# Designing a nanobody against White clover mosaic virus TGBp1

The target is the helicase C-terminal domain of TGBp1, a movement and silencing protein of White clover mosaic virus.

Target sequence: EITYRFGPNTCNLLNQAFQSNITSLVTQDNISFGSPYLVDPVGTILAFQPDTYLILCLHQAPFFKVSEVIGYQWPTVTLYLACKISEIPEEERHLLFIGLTRHTESLLILGPDAFDSSP

Starting nanobody, numbered sequentially along the chain: EVQLVESGGGLVQPGGSLRLSCAASRFTSGIELLYWVRQAPGKGLEWVSEIKLEDGTTKYPDSVKGRFTISRDNAKNTLYLQMNSLRPEDTAVYYCAALEEDESDGPPQVTPYRGQGTLVTVSS

All structures and binding outcomes here are computed, not measured.

1. Q: What does S104Y+V110I do? A: Predicted binding is about the same, so the starting design remains the baseline. In the binder's CDR3 loop, isoleucine 110 keeps valine's backbone hydrogen bond to target F63 and its packing against F63 and K65. Neither residue at 104 makes steady contact.

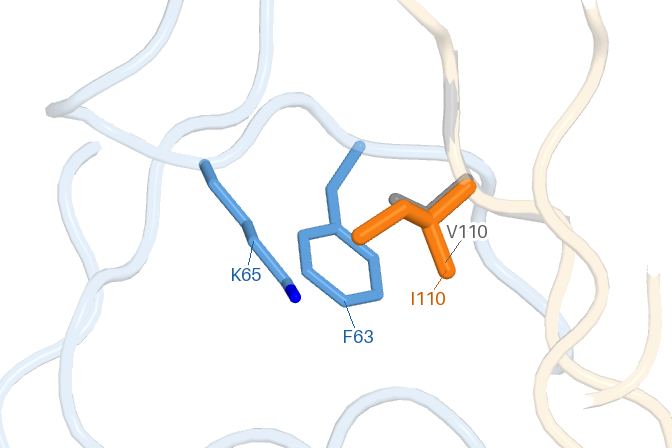
V110I beside target F63 and K65, with the old side chain gray, the new one orange and target residues blue. Each close-up shows one of several predicted models, with close polar atoms joined by dashes; some don't hold up in repeat predictions, and the text doesn't count them.

2. Q: How does E101Y+P108Y fare? A: It is a poorer predicted binder and is dropped. Binder position 101 trades its salt bridge with target K65 for a hydrogen bond and packing, while 108 loses proline's contact with target E68. Either change could be responsible.

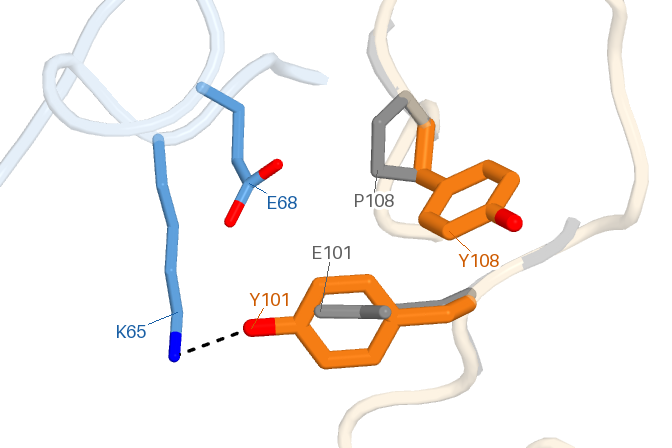
P108Y and E101Y with target K65 and E68.

3. Q: What about Y35W+V110M? A: The pair is predicted to boost binding and becomes the baseline. In CDR1, tyrosine 35 rests only against target L54, whereas the larger tryptophan spans Y53, L54 and C57 along a helix. Methionine 110 keeps valine's contacts. Broader hydrophobic coverage is a plausible cause, though neither change is tested alone.

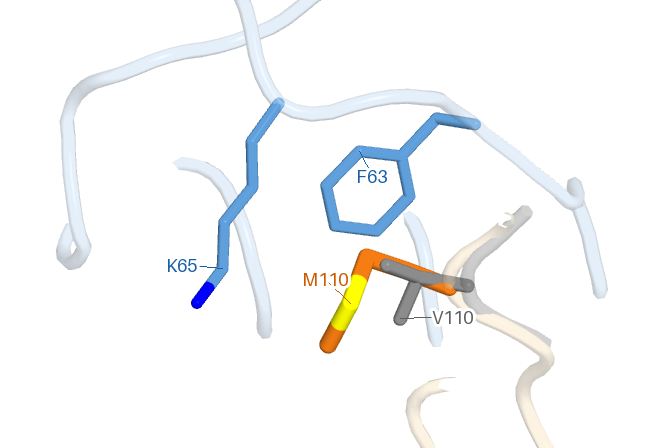
V110M next to target F63 and K65.

4. Q: What follows from E32Y+W35L+P107Y+M110Q? A: The predicted effect is strongly negative, and the baseline stands. The binder loses the salt bridge from E32 to target K65, and leucine 35 only grazes target C57. Tyrosine 107 adds contact with target W74 and glutamine 110 keeps methionine's partners, so the CDR1 losses look the likelier cause.

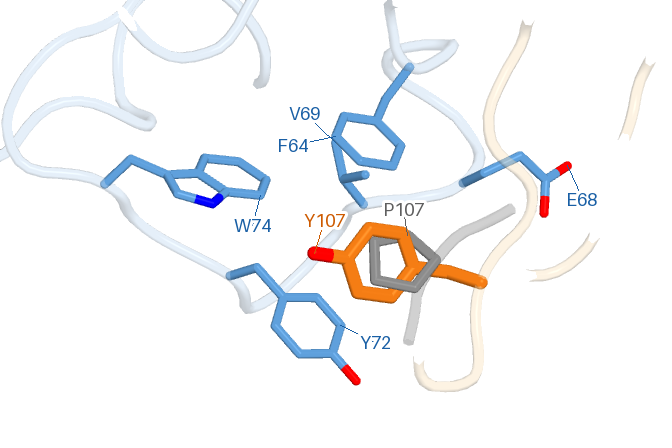
P107Y among target F64, V69, Y72 and W74.

5. Q: How does E101R+Q109L compare? A: It is expected to enhance affinity slightly and is carried forward. Glutamate 101 has no steady partner in the baseline, while arginine forms a salt bridge with target E68, albeit near the positive K65. Leucine 109 adds target F63 to its contacts with P62 and F64, a nonpolar stretch that should suit it.

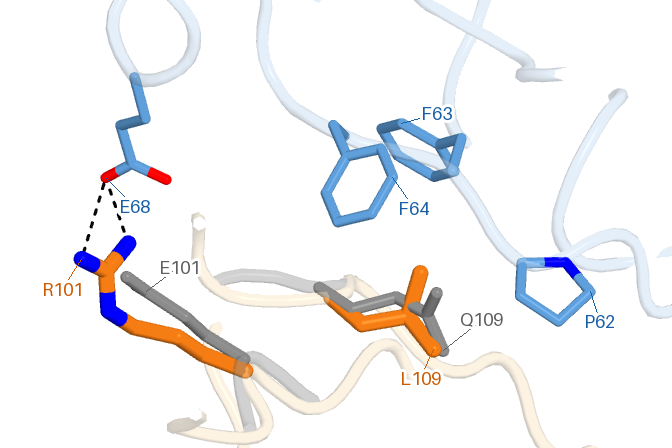
Q109L and E101R with target P62, F63, F64 and E68.

6. Q: What happens with E54D+R101E+P107I+M110V? A: The predicted effect is neutral, leaving the baseline in place. Binder position 101 switches its salt bridge from target E68 to K65, so either charge finds both a partner and a like-charged neighbour. Isoleucine 107 exchanges target V69 for W74, valine 110 preserves the existing contacts, and binder position 54 still makes no steady ones.

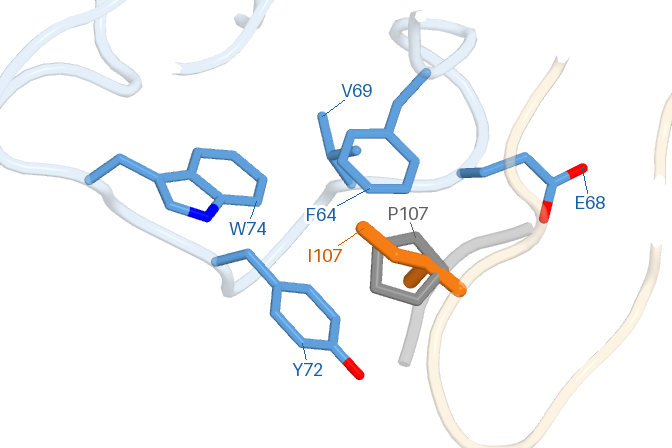
P107I near target F64, V69, Y72 and W74.

7. Q: And E32Q+W35V+P108L+P112H? A: This is a far poorer predicted binder and is discarded. The replaced residues engage target K65, the Y53–C57 helix, E68 and the Q60–P62 loop. The variant cannot be placed reliably on the target, so its contacts cannot explain the decline.

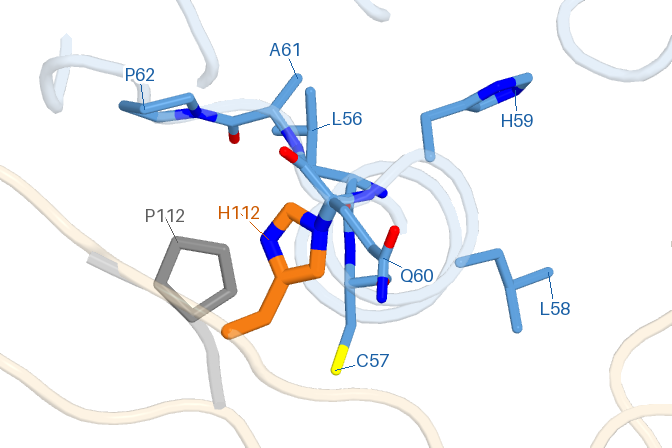
P112H with the target stretch from L56 to P62.

8. Q: What is the effect of W35V+R101N? A: It is predicted to diminish binding, so the baseline holds. Small valine only brushes target L54 where tryptophan covers Y53, L54 and C57, and asparagine gives up the salt bridge to target E68. A new hydrogen bond from binder R114 to target Q60 apparently fails to compensate.

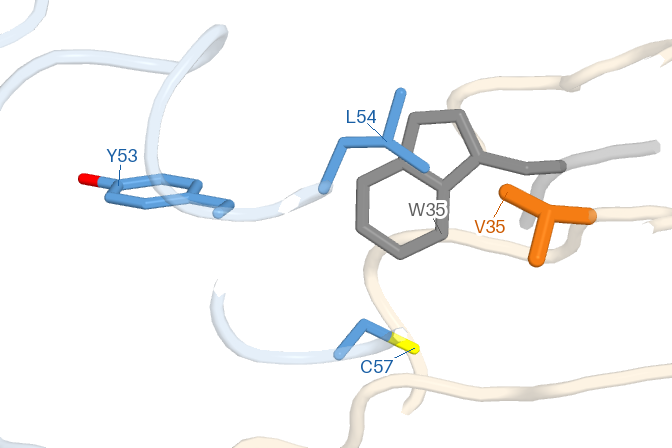
W35V facing target Y53, L54 and C57.

9. Q: Where does W35Y+M110I+T111V+P112G land? A: Expected affinity hardly moves, and the changes are not kept. Tyrosine 35 retains target L54 and C57 but loses Y53, isoleucine 110 keeps methionine's contacts, and valine 111 skims target P62. Glycine 112 sheds most of proline's packing, which suggests that this packing is dispensable.

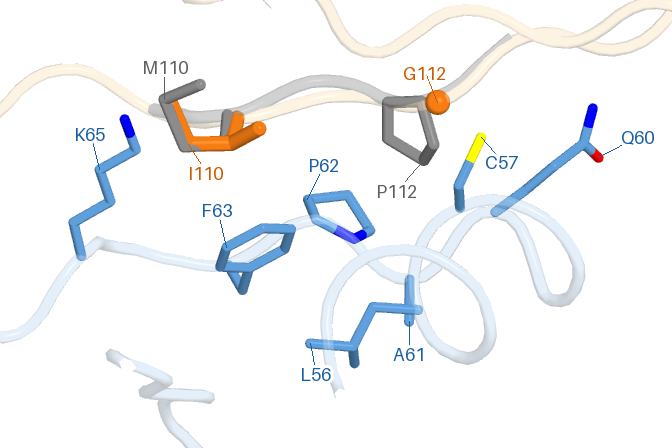
M110I and P112G with target C57, Q60, F63 and K65.

10. Q: What does T57S+S104Y+P107L+P112G bring? A: It is a slightly better predicted binder and becomes the baseline. Leucine 107 meets target F64, V69 and Y72 as proline does, tyrosine 104 lightly touches F64, and binder position 57 has no steady contact. Glycine 112 again loses packing, while binder R114 gains contact with target L58 and binder L45 loses it. These contacts do not clearly explain the gain.

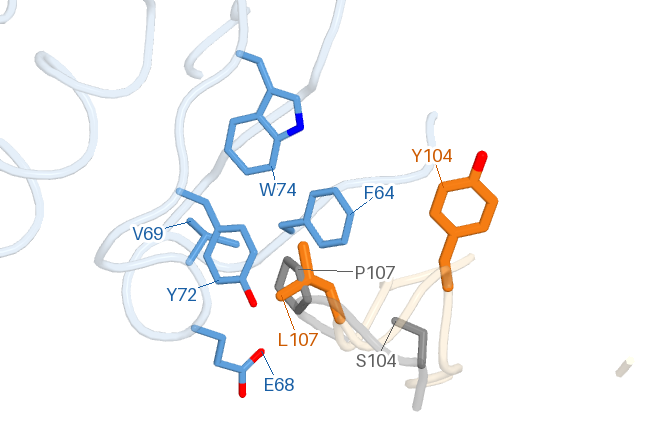
P107L and S104Y beside target F64, V69 and Y72.

11. Q: How about W35Y+E54S+M110I+G112P? A: The combination is expected to reduce affinity and is set aside. Proline 112 restores packing around target C57 and Q60, but binder positions 35 and 37 both lose target L54, and binder L99 loses target F63. Contacts at binder positions 54 and 110 are unchanged. Since W35Y and M110I also appear in neutral variant 9, any cost from them seems to depend on context.

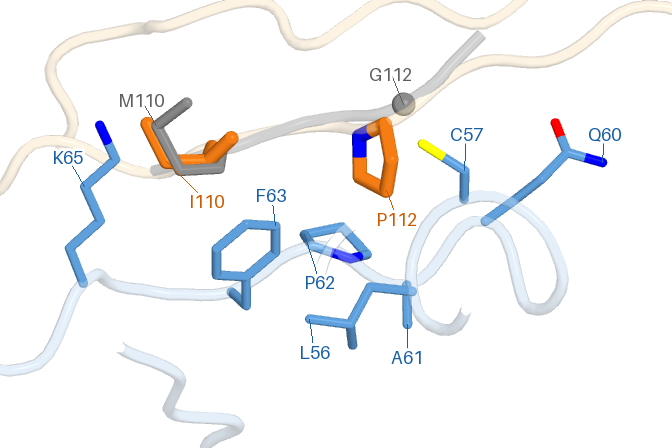
M110I and G112P with target C57, Q60, F63 and K65.

12. Q: What comes of W35L+A97W? A: The predicted effect is negative, and the baseline stays. Tryptophan 97 lies against target C57, L58 and Q60 and hydrogen-bonds to the C57 backbone, but leucine 35 reaches only target L54. An aromatic ring at 97 seemingly cannot replace one at 35.

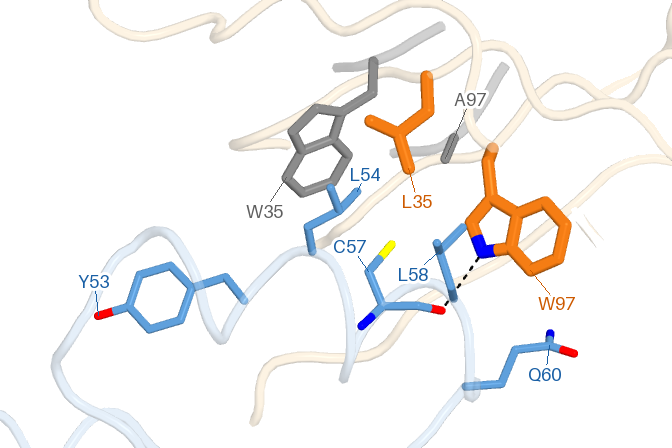
W35L and A97W with target Y53, L54, C57, L58 and Q60.

13. Q: How does R101Y+L107Y+M110F+G112F perform? A: It is predicted to diminish binding and is not adopted. Tyrosine 107 adds target E68, phenylalanine 110 keeps the same partners, and phenylalanine 112 reaches target Y53, C57 and F63. However, the salt bridge at 101 disappears, and binder V37, W47 and L99 lose helix contacts, perhaps because the added bulk shifts the fit.

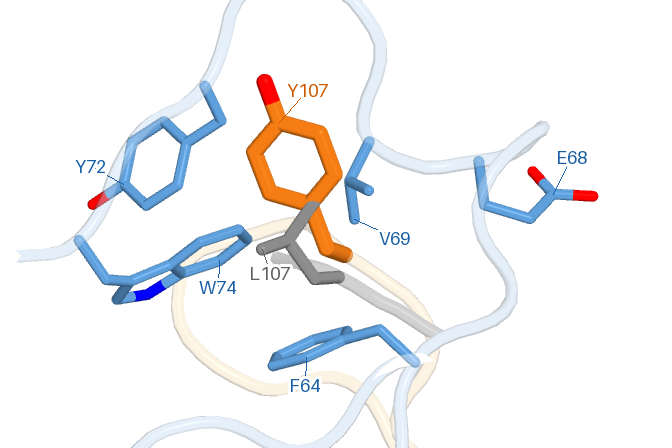
L107Y among target F64, E68, V69 and Y72.

14. Q: What about W35V+R101H+M110D+T111I? A: It is expected to reduce affinity sharply and is dropped. No dependable binding arrangement emerges, so explanations are tentative. The changes remove the large ring at 35 and the arginine that pairs with target E68, and put a charge where methionine lies against target F63.

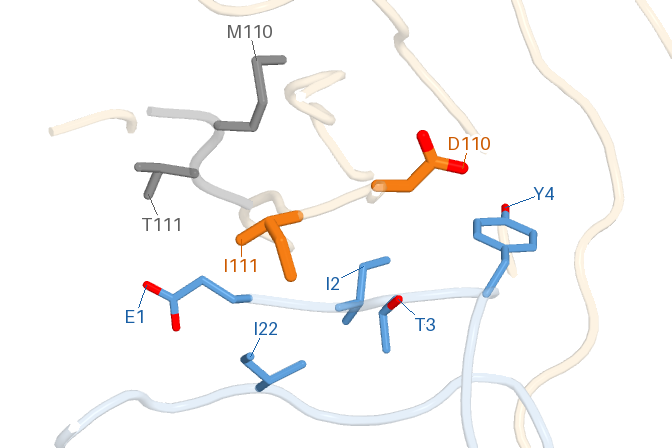
M110D and T111I near target E1, I2, T3, Y4 and I22, with the old binder overlaid on the new pose.

15. Q: What does A98W+L99Y+P108R+G112W do? A: The result is a much poorer predicted binder, so the baseline is retained. Tryptophan 98 finds no steady partner, tyrosine 99 keeps leucine's contacts, and arginine 108 loosens the packing against target E68. Tryptophan 112 settles against the target helix while binder W35, V37 and W47 lose contacts there, suggesting competition for space.

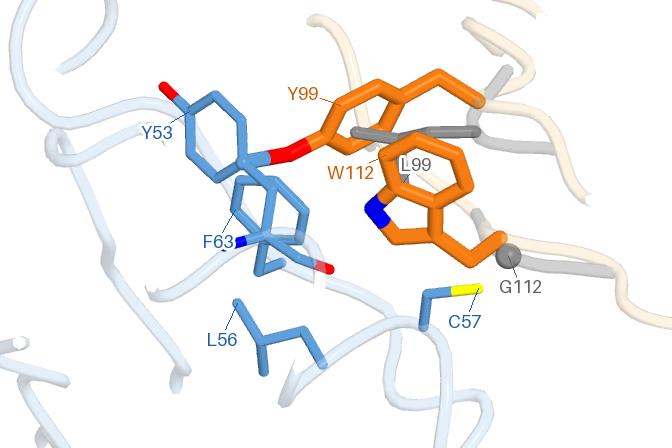
G112W and L99Y with target Y53, L56, C57 and F63.

The best design is variant 10, a far better predicted binder than the start. It carries Y35W+T57S+E101R+S104Y+P107L+Q109L+V110M+P112G.

Final sequence: EVQLVESGGGLVQPGGSLRLSCAASRFTSGIELLWWVRQAPGKGLEWVSEIKLEDGSTKYPDSVKGRFTISRDNAKNTLYLQMNSLRPEDTAVYYCAALERDEYDGLPLMTGYRGQGTLVTVSS

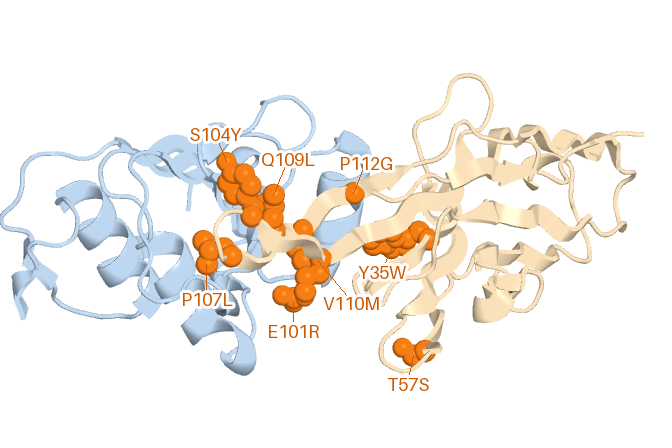
The final complex, with the target pale blue, the binder pale orange and side chains that differ from the start as orange spheres.

What does this target want? Every variant combines changes, so preferences at single positions are inferences. The predictions favor a large aromatic at binder position 35, preferably tryptophan, covering target Y53, L54 and C57 with support from binder V37, W47 and L99. In CDR3, they favor medium-sized nonpolar side chains: leucine at 107 and 109 around target F64, proline at 108, and methionine, valine or isoleucine at 110, whose backbone pairs with target F63. They also favor charged partners for target K65 and E68, supplied by binder E32 and R101, although glutamate at 101 appears workable too.

The predictions disfavor leucine or valine at 35, uncharged replacements at 101, tyrosine at 107, replacing P108, and strongly polar residues at 110. Position 112 tolerates glycine or proline, but aromatic rings there appear only in poorer predicted binders, even when they add contacts.